# Designing a nanobody against ribosomal protein uL23

The target is bacterial large ribosomal subunit protein uL23: MKDPRDIIKRPIITERTAGMMNDLKYVFEVDIRSNKVEVKKAIEAIFNVKVSNVNTLRVPAKPKRYGRHSGYTSEWKKAFVTLSKDSKPLEFFETV

The starting nanobody, numbered sequentially along its chain, is: EVQLVESGGGLVQAGGSLRLSCVASGITLGNYPLAWYRQPPGNERDWVATIFYNLRSYADSVKGRFTVSRDNAKNTLYLQMNSLEPEDTATYYCWDEDRNIWGQGTLVTVSS

The two are predicted to dock like this:
Amino acid sequence: MKDPRDIIKRPIITERTAGMMNDLKYVFEVDIRSNKVEVKKAIEAIFNVKVSNVNTLRVPAKPKRYGRHSGYTSEWKKAFVTLSKDSKPLEFFETV
Amino acid sequence: EVQLVESGGGLVQAGGSLRLSCVASGITLGNYPLAWYRQPPGNERDWVATIFYNLRSYADSVKGRFTVSRDNAKNTLYLQMNSLEPEDTATYYCWDEDRNIWGQGTLVTVSS
């Protein structure tokens, strides 16, 4: 089994995604090559929760400038993870 | 060469508080899921809490009483334990799932 860290890279926390947490829905950056089943298993292993649904979308590479150089952002994958109604919610905190 | 070292355990009365620490060496904790487990005497290890970035999850038995946190500058994972009960008596371990590495554990004894 692939290490859950290799699949789930970071949470995506914005005002919009924080509002989704009330509906047990959470957004993550995930490995571009991962599928929905791998994402589900990884989140369940990391947080010991129950996942009912995963949707993914790919965020395309964008042009980007690095000082006097130019290039592209890396393509990445966003996952929308919904926990089962019976699952424990994930708790969000801000650093004190 | 990667090590996790727990500390902060001891004897405490019921209703009391302790803060456990887990110091990592050979790795940087900031970007990886980390967890606390506990093993009550004569029982299997039970999951307690997980932290990943700004998200936390807790076992039902400790929710509202325990808080997991991280200080990346000190490369240290914490478990703040409040309102301790005798059932919280266990050896507490921190866990790096990525590397399948456990610390040696720190004993917490809660007396009534």
């Amino acid at each position: 089994m692939k290490d859950p860290r290799d699949i789930i890279k970071r949470p995506i926390i914005t005002e919009r995604t924080a509002g989704m947490m009330n509906d047990l829905k959470y957004v993550f950056e995930v490995d571009i090559r991962s599928n929905k089943v791998e994402v589900k298993k990884a989140i369940e292993a990391i947080f010991n929760v129950k996942v009912s649904n995963v949707n993914t979308l790919r965020v395309p590479a964008k042009p980007k400038r690095y000082g006097r150089h130019s290039g592209y952002t890396s393509e990445w994958k966003k996952a929308f993870v919904t926990l089962s109604k019976d699952s424990k919610p994930l708790e969000f905190f801000e650093t004190v | 060469e990667v090590q996790l070292v727990e500390s902060g355990g001891g004897l405490v009365q019921a209703g009391g508080s302790l803060r456990l620490s887990c110091v990592a060496s050979g790795i940087t904790l900031g970007n990886y899921p980390l967890a606390w487990y506990r093993q009550p005497p004569g029982n299997e290890r039970d999951w307690v809490a997980t932290i990943f970035y700004n998200l936390r999850s807790y076992a039902d038995s400790v929710k509202g009483r325990f808080t997991v946190s991280r200080d990346n500058a000190k490369n240290t994972l914490y478990l703040q334990m409040n309102s301790l009960e005798p059932e919280d008596t266990a050896t507490y371990y921190c866990w790096d799932e990525d590397r399948n590495i456990w610390g040696q554990g720190t004993l917490v004894t809660v007396s009534s």

All structures and outcomes here are computed predictions, and no affinity has been measured.

## The CDR2 edge and neighbouring loops

The nanobody's Tyr58, in CDR2, rests against the target's Glu91. What does Tyr58Thr do to predicted binding?

Result: It enhances it, and this variant becomes the working design. Thr58 just grazes the target's Lys88, while the nanobody's Arg56 now lies against Glu91. Removing the ring may give arginine better access to this acidic partner.

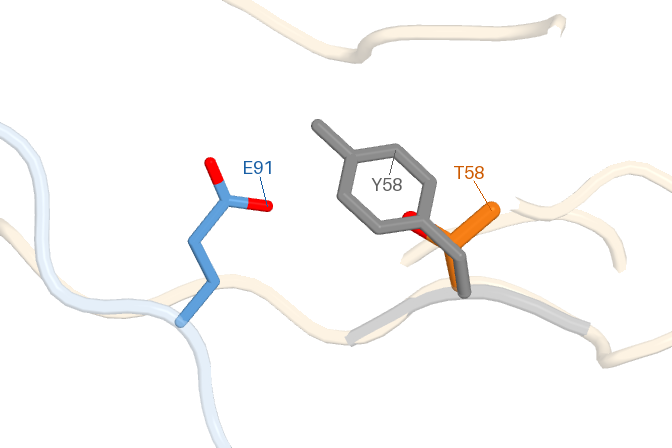
Tyr58Thr beside the target's Glu91, with the old side chain gray, the new one orange and target residues blue. Only one of the repeated predictions is pictured each time, with dashes for its possible hydrogen bonds; the text counts only contacts that most of the models share.

Pro33 in CDR1 touches the target's Arg5 and Ile46, and Tyr53 in CDR2 touches its Arg10 and Pro11. Does a variant with Pro33Arg and Tyr53Gly retain less predicted affinity than the working design?

Result: Yes, far less, so it is discarded. Arg33 keeps proline's partners and hydrogen-bonds to the Arg5 backbone, but Gly53 only brushes the target's Pro11 and Phe93. The pose shifts, and the nanobody's Asp98 loses its salt bridge to Arg5. Either the added charge or the missing ring could be responsible.

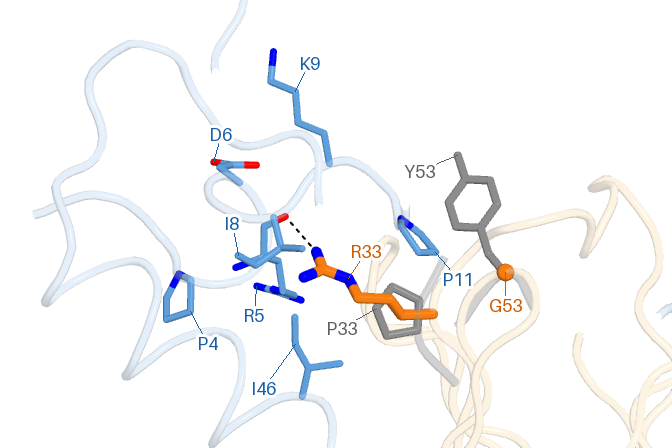
Pro33Arg and Tyr53Gly, with target residues including Arg5, Pro11 and Ile46.

Leu55 in CDR2 nestles among the target's Pro11, Phe28, Phe47, Leu90 and Phe92, while Thr58 skims Lys88. With Leu55Trp and Thr58Tyr, is modelled binding tightened or loosened?

Result: Greatly loosened, with no reliable pose, and the working design stands. The starting nanobody forms an interface with Tyr58, so suspicion falls on tryptophan, which is probably too large for this hydrophobic pocket.

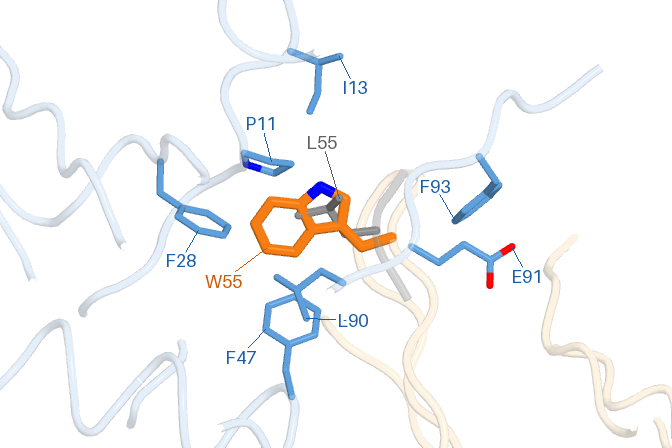
Leu55Trp laid onto the earlier pose, among target residues including Phe28, Phe47 and Leu90.

Tyr53 lies on the target's Arg10 and Pro11. Asp98 in CDR3 forms a salt bridge with the target's Arg5, close to its acidic Asp3 and Asp6. Is Tyr53Val with Asp98Trp a predicted gain or loss?

Result: A large loss, and neither is kept. The nanobody can no longer be placed with confidence. A broad ring and a charge pair disappear together, so their costs cannot be separated.

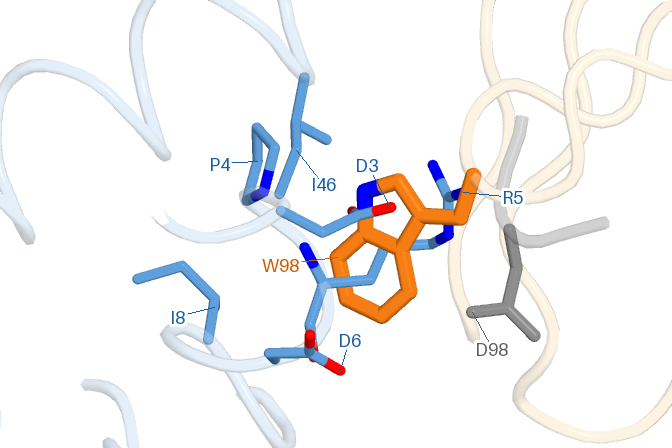
Asp98Trp laid onto the earlier pose, near target residues including Asp3, Arg5 and Asp6.

## Around the target's Arg5 and C-terminal tail

The nanobody's Pro33 sits against the target's Arg5 and Ile46. What is the predicted consequence of Pro33Ile alone?

Result: Binding is essentially unaltered, and Pro33 stays. Isoleucine touches the same partners, suggesting that another compact nonpolar side chain can do proline's job. The nanobody's Asp98 is no longer close to the target's Asp3, without evident benefit.

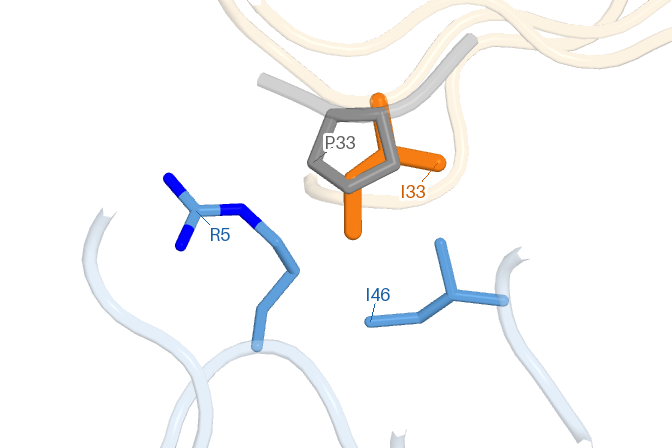
Pro33Ile beside the target's Arg5 and Ile46.

Asn54 in CDR2 touches the target's Phe92 and hydrogen-bonds to the Phe93 backbone through both its own backbone and its side chain. Arg99 in CDR3 has no steady partner. Do Asn54Tyr and Arg99Glu leave less predicted affinity?

Result: Yes, plainly less, and both are dropped. Tyr54 keeps the packing and the bond between backbones but loses the side-chain bond, while Glu99 hardly reaches the target's Arg5. Losing asparagine's amide is a plausible cause, though this pair cannot prove it.

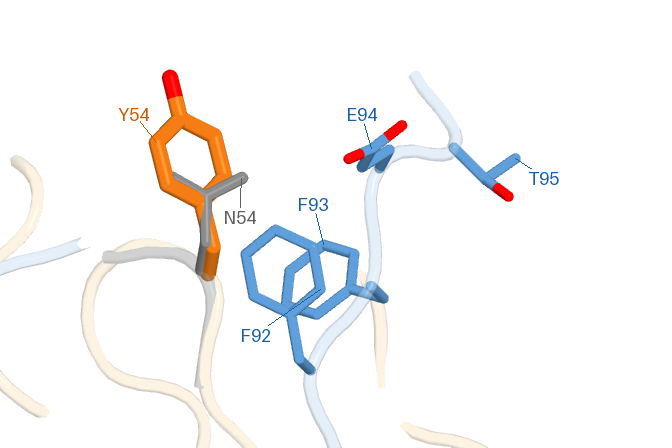
Asn54Tyr beside the target's Phe92, Phe93, Glu94 and Thr95.

## The centre of CDR2

The nanobody's Tyr53 covers the target's Arg10 and Pro11, and Leu55 occupies the pocket beside them. Are Tyr53Asp and Leu55Phe expected to tighten or loosen binding?

Result: To loosen it sharply, leaving no dependable pose, so neither is adopted. Aspartate might seem a natural partner for Arg10, but it lacks tyrosine's packing surface. Phenylalanine, though hydrophobic, may also be the wrong shape for the pocket.

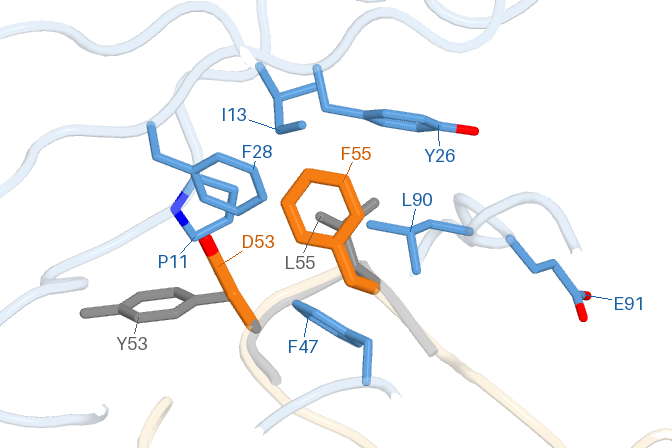
Leu55Phe and Tyr53Asp laid onto the earlier pose, with target residues including Pro11, Phe28 and Phe47.

Thr50 in CDR2 touches the target's Ile46 and hydrogen-bonds to its backbone, while Leu55 fills the hydrophobic pocket. Do Thr50Ile and Leu55Met amount to a predicted gain or loss?

Result: A heavy loss, with no convincing pose, and the working design is unchanged. Both mutations look mild, yet isoleucine lacks threonine's hydrogen-bonding hydroxyl, and methionine replaces a branched side chain with a longer, more flexible one. Either could matter.

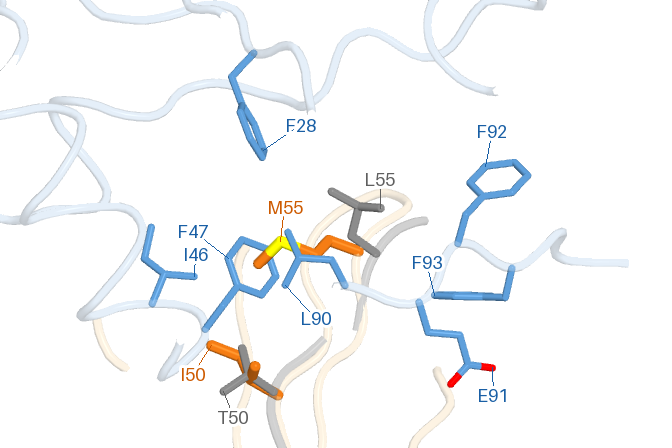
Leu55Met and Thr50Ile laid onto the earlier pose, with target residues including Ile46, Phe47 and Leu90.

The nanobody's Asn54 bonds to the target's Phe93 backbone, and Thr58 lightly touches Lys88. How do Asn54Tyr and Thr58Asp affect predicted binding?

Result: They reduce it greatly and are set aside. Tyr54 reaches the target's Glu94 and the nanobody's Thr50 gains contact with Phe47, but the side-chain bond to Phe93 is again missing. Asp58 sits near the target's Glu91, and repulsion may explain why this variant fares worse than the earlier one with Tyr54.

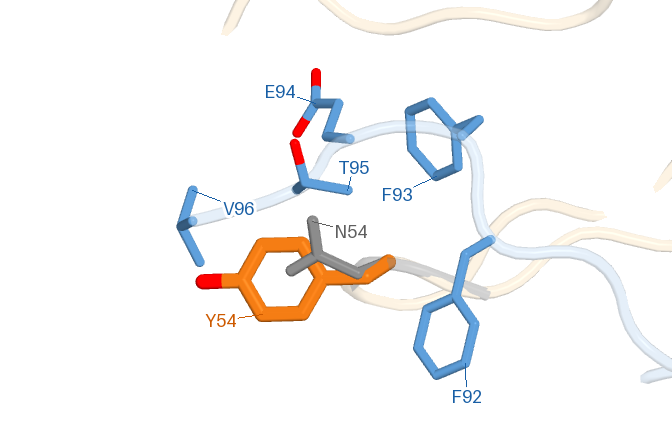
Asn54Tyr with the target's tail from Phe92 to Val96.

Phe52 in CDR2 lies across the target's Ile8, Arg10, Pro11 and Phe47, whereas Thr58 makes only glancing contact with Lys88. Does a variant with Phe52Asp and Thr58Phe hold less predicted affinity?

Result: Yes, much less, and it is rejected. No trustworthy pose emerges. Aspartate probably suits this largely nonpolar patch poorly, despite Arg10, and Phe58 restores the kind of bulk whose removal helped earlier.

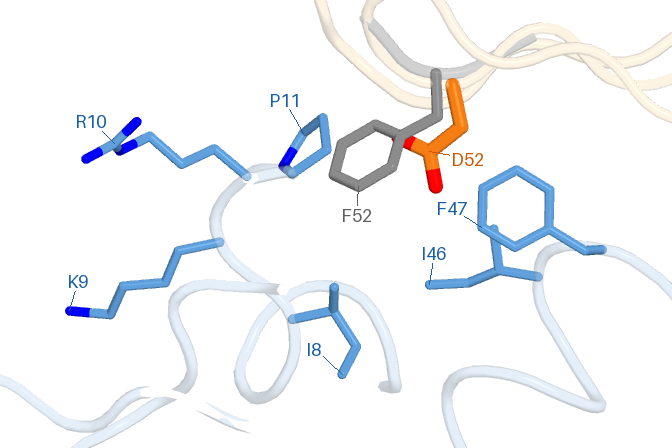
Phe52Asp laid onto the earlier pose, with target residues including Ile8, Arg10, Pro11 and Phe47.

The nanobody's Pro33 meets the target's Arg5 and Ile46, and Leu55 is enclosed by nonpolar target side chains. With Pro33Leu and Leu55Gln, does modelled binding tighten or loosen?

Result: It loosens severely, the pose becomes uncertain, and neither mutation survives. Burying glutamine's polar amide in an oily pocket is the likelier problem, since position 33 tolerates isoleucine. Leucine there is not tested alone, however.

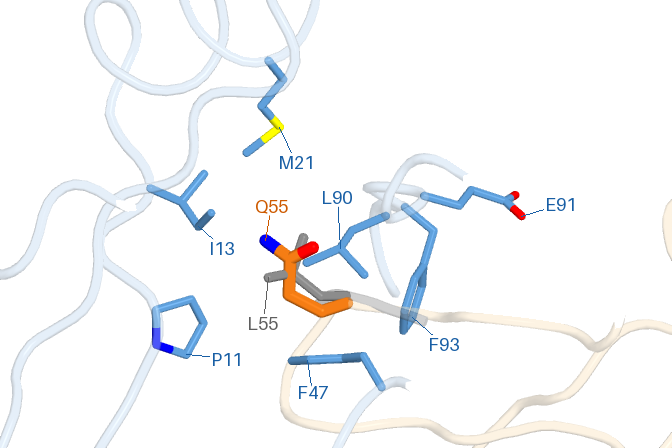
Leu55Gln laid onto the earlier pose, with target residues including Pro11, Phe47 and Leu90.

Asn54 holds the target's Phe93 backbone, while Ser57, also in CDR2, touches the target's Phe47 and hydrogen-bonds to its backbone. Would you expect a gain or a loss from Asn54Met with Ser57Trp?

Result: A large predicted loss, without a credible pose, so the working design stays. Neither replacement is likely to reproduce the original side chain's hydrogen bond, and tryptophan may crowd a spot where serine fits closely.

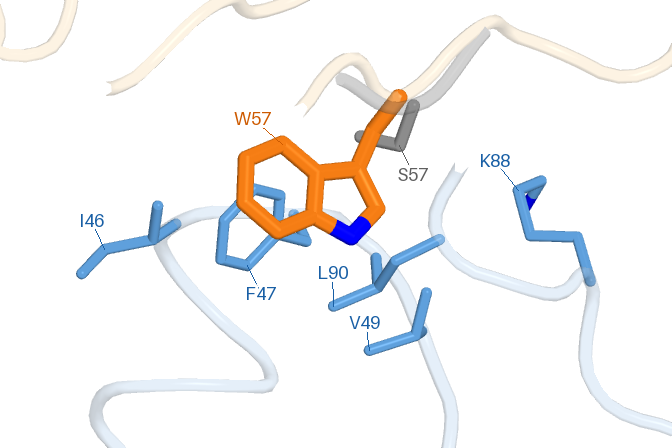
Ser57Trp laid onto the earlier pose, near target residues including Phe47, Lys88 and Leu90.

Next to the pocket-filling Leu55, the nanobody's Arg56 lies against the target's Glu91 and Phe93, holding Glu91 by a salt bridge and a bond between backbones. What do Leu55Phe and Arg56Val mean for predicted binding?

Result: It is much reduced, no pose is well supported, and both are discarded. Valine cannot form the salt bridge, and phenylalanine may again fit poorly. Every replacement of Leu55 so far accompanies a large loss, though always alongside another mutation.

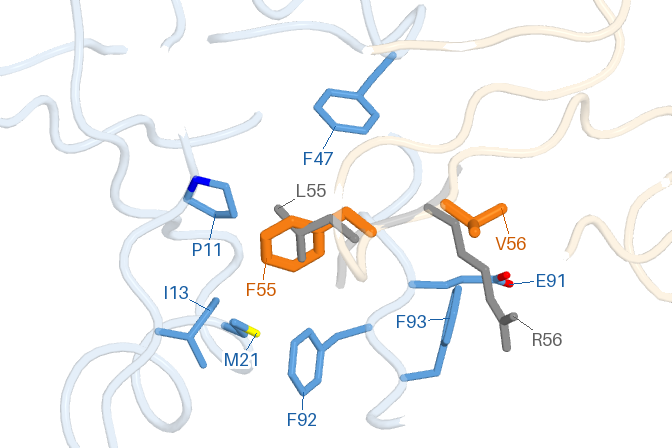
Leu55Phe and Arg56Val, with target residues including Phe47, Glu91 and Phe93.

## CDR1, CDR3 and the flanks of CDR2

Tyr32 in CDR1 hydrogen-bonds to the target's Arg5 in the starting model but has no steady contact in the working design. Does Tyr32Asp retain less predicted affinity?

Result: No, about the same, and Tyr32 remains. Aspartate finds no lasting partner either, so this position seems to contribute little. Elsewhere, the nanobody's Thr50 gains contact with the target's Phe47, and Pro33 loses contact with Ile46.

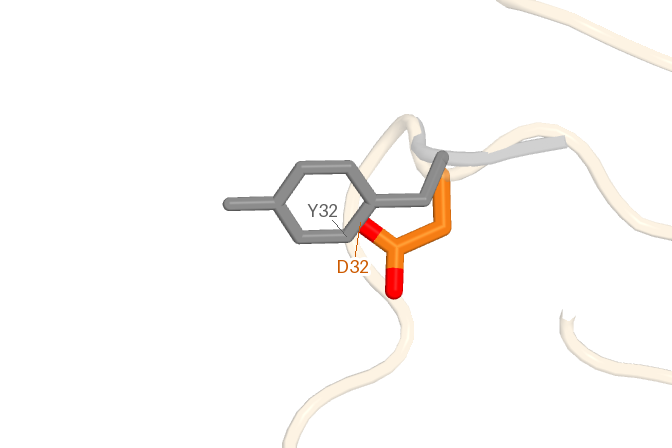
Tyr32Asp, with no target residue close enough to be drawn.

The nanobody's Tyr53 rests on the target's Arg10 and Pro11, while Arg56 pairs with Glu91 and touches Phe93. Do Tyr53Val and Arg56Lys tighten or loosen the modelled interaction?

Result: They loosen it greatly, leaving the pose unresolved, and are not retained. Lysine preserves the positive charge, so charge alone does not rescue this pair. Tyrosine's ring, arginine's flat guanidinium group, or both may be needed.

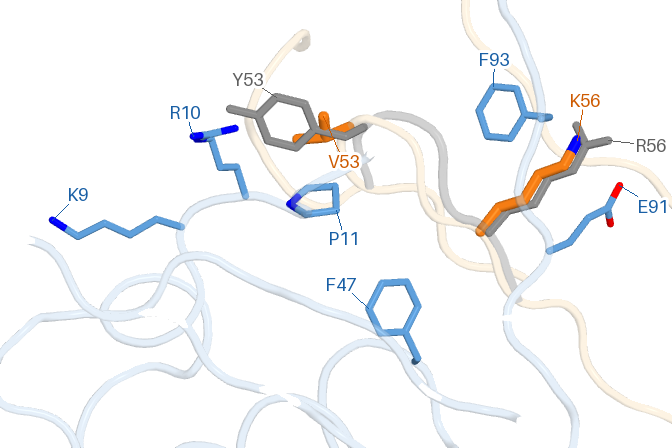
Arg56Lys and Tyr53Val laid onto the earlier pose, with target residues including Arg10, Pro11 and Glu91.

Pro33 contacts the target's Arg5 and Ile46, and Glu97 in CDR3 just brushes the target's Asp3. Is Pro33Ile with Glu97Met a gain or a loss for predicted binding?

Result: A plain gain, and both mutations enter the working design. Ile33 keeps proline's partners. Met97 settles against Arg5 and Ile46, and its backbone hydrogen-bonds to Arg5, while the nanobody's Asp98 is no longer near Asp3. Because Pro33Ile alone changes little, Met97 probably supplies the benefit, perhaps with help from Ile33, by replacing a charge near an acidic patch with nonpolar packing.

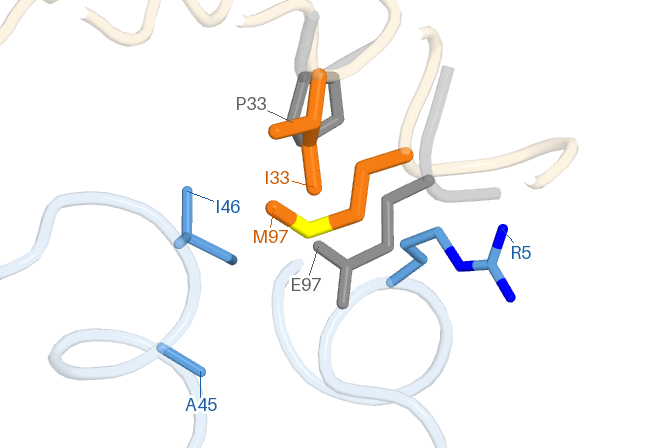
Glu97Met and Pro33Ile beside the target's Arg5, Ala45 and Ile46.

The nanobody's Thr50 bonds to the target's Ile46 backbone and touches Ile46 and Phe47, while Tyr53 still covers Arg10 and Pro11. What follows for predicted binding from Thr50Asp and Tyr53Ile?

Result: A steep reduction with no secure pose, so neither is carried forward. Aspartate brings charge to a nonpolar surface and cannot normally donate threonine's hydrogen bond. Isoleucine, like the other replacements at 53, lacks a ring. Either could explain the drop.

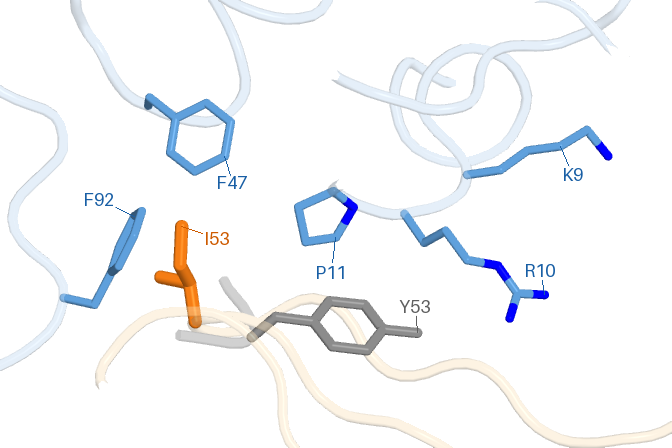
Tyr53Ile, with target residues including Lys9, Arg10 and Pro11.

The nanobody's Ser57 hydrogen-bonds to the target's Phe47 backbone, and Arg99 now grazes Arg5. Do Ser57Gly and Arg99Trp leave less predicted affinity than the working design has?

Result: Yes, far less, and both are dropped. Gly57 loses the hydrogen bond and only skims the target's Phe47 and Leu90, while Trp99 still scarcely meets Arg5. The nanobody's Phe52 gains the target's Phe28, but Leu55 loses Leu90 and Ile33 loses Arg5. Serine's hydroxyl may help seat the loop, although Trp99 could share the blame.

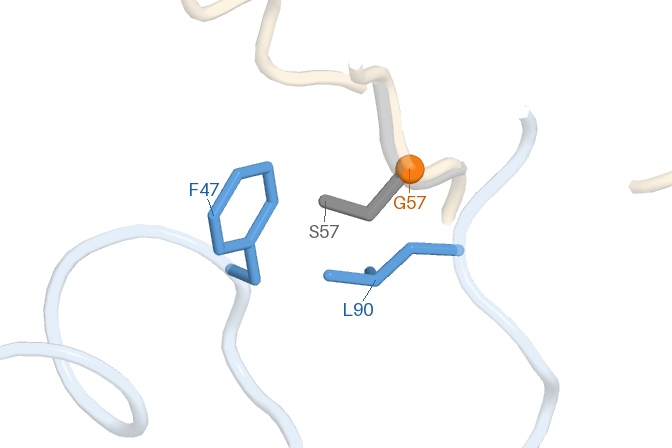
Ser57Gly beside the target's Phe47 and Leu90.

## The whole interface

The best design carries Pro33Ile, Tyr58Thr and Glu97Met. It is predicted to bind far better than the starting nanobody, with moderate confidence in its interface.

Its sequence is: EVQLVESGGGLVQAGGSLRLSCVASGITLGNYILAWYRQPPGNERDWVATIFYNLRSTADSVKGRFTVSRDNAKNTLYLQMNSLEPEDTATYYCWDMDRNIWGQGTLVTVSS

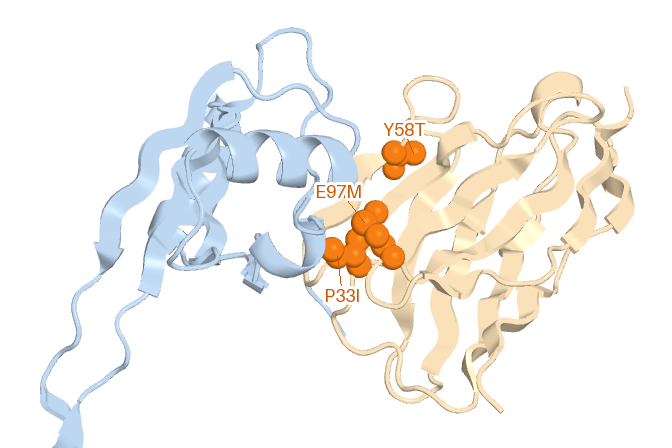
The final complex, with the target pale blue, the nanobody pale orange and side chains that differ from the start as orange spheres.

The predictions favor a CDR2 that covers the target's hydrophobic patch around Pro11, Phe28 and Phe47, with leucine at 55 in the pocket and aromatic rings at 52 and 53 beside Arg10. Small polar side chains, Thr50, Asn54 and Ser57, anchor it to the target backbone at Ile46, Phe93 and Phe47 respectively, while Arg56 pairs with the target's Glu91. Most of these preferences come from paired mutations, so the importance of each is inferred.

At the edges, the predictions favor a small, uncharged side chain at nanobody position 58, proline or isoleucine at 33, and methionine at 97 against the target's Arg5 and Ile46, with Asp98 also touching Arg5. They disfavor bulkier or polar replacements at 55, losing the rings or the backbone anchors, and placing acidic side chains near the target's Glu91 or on its nonpolar surface.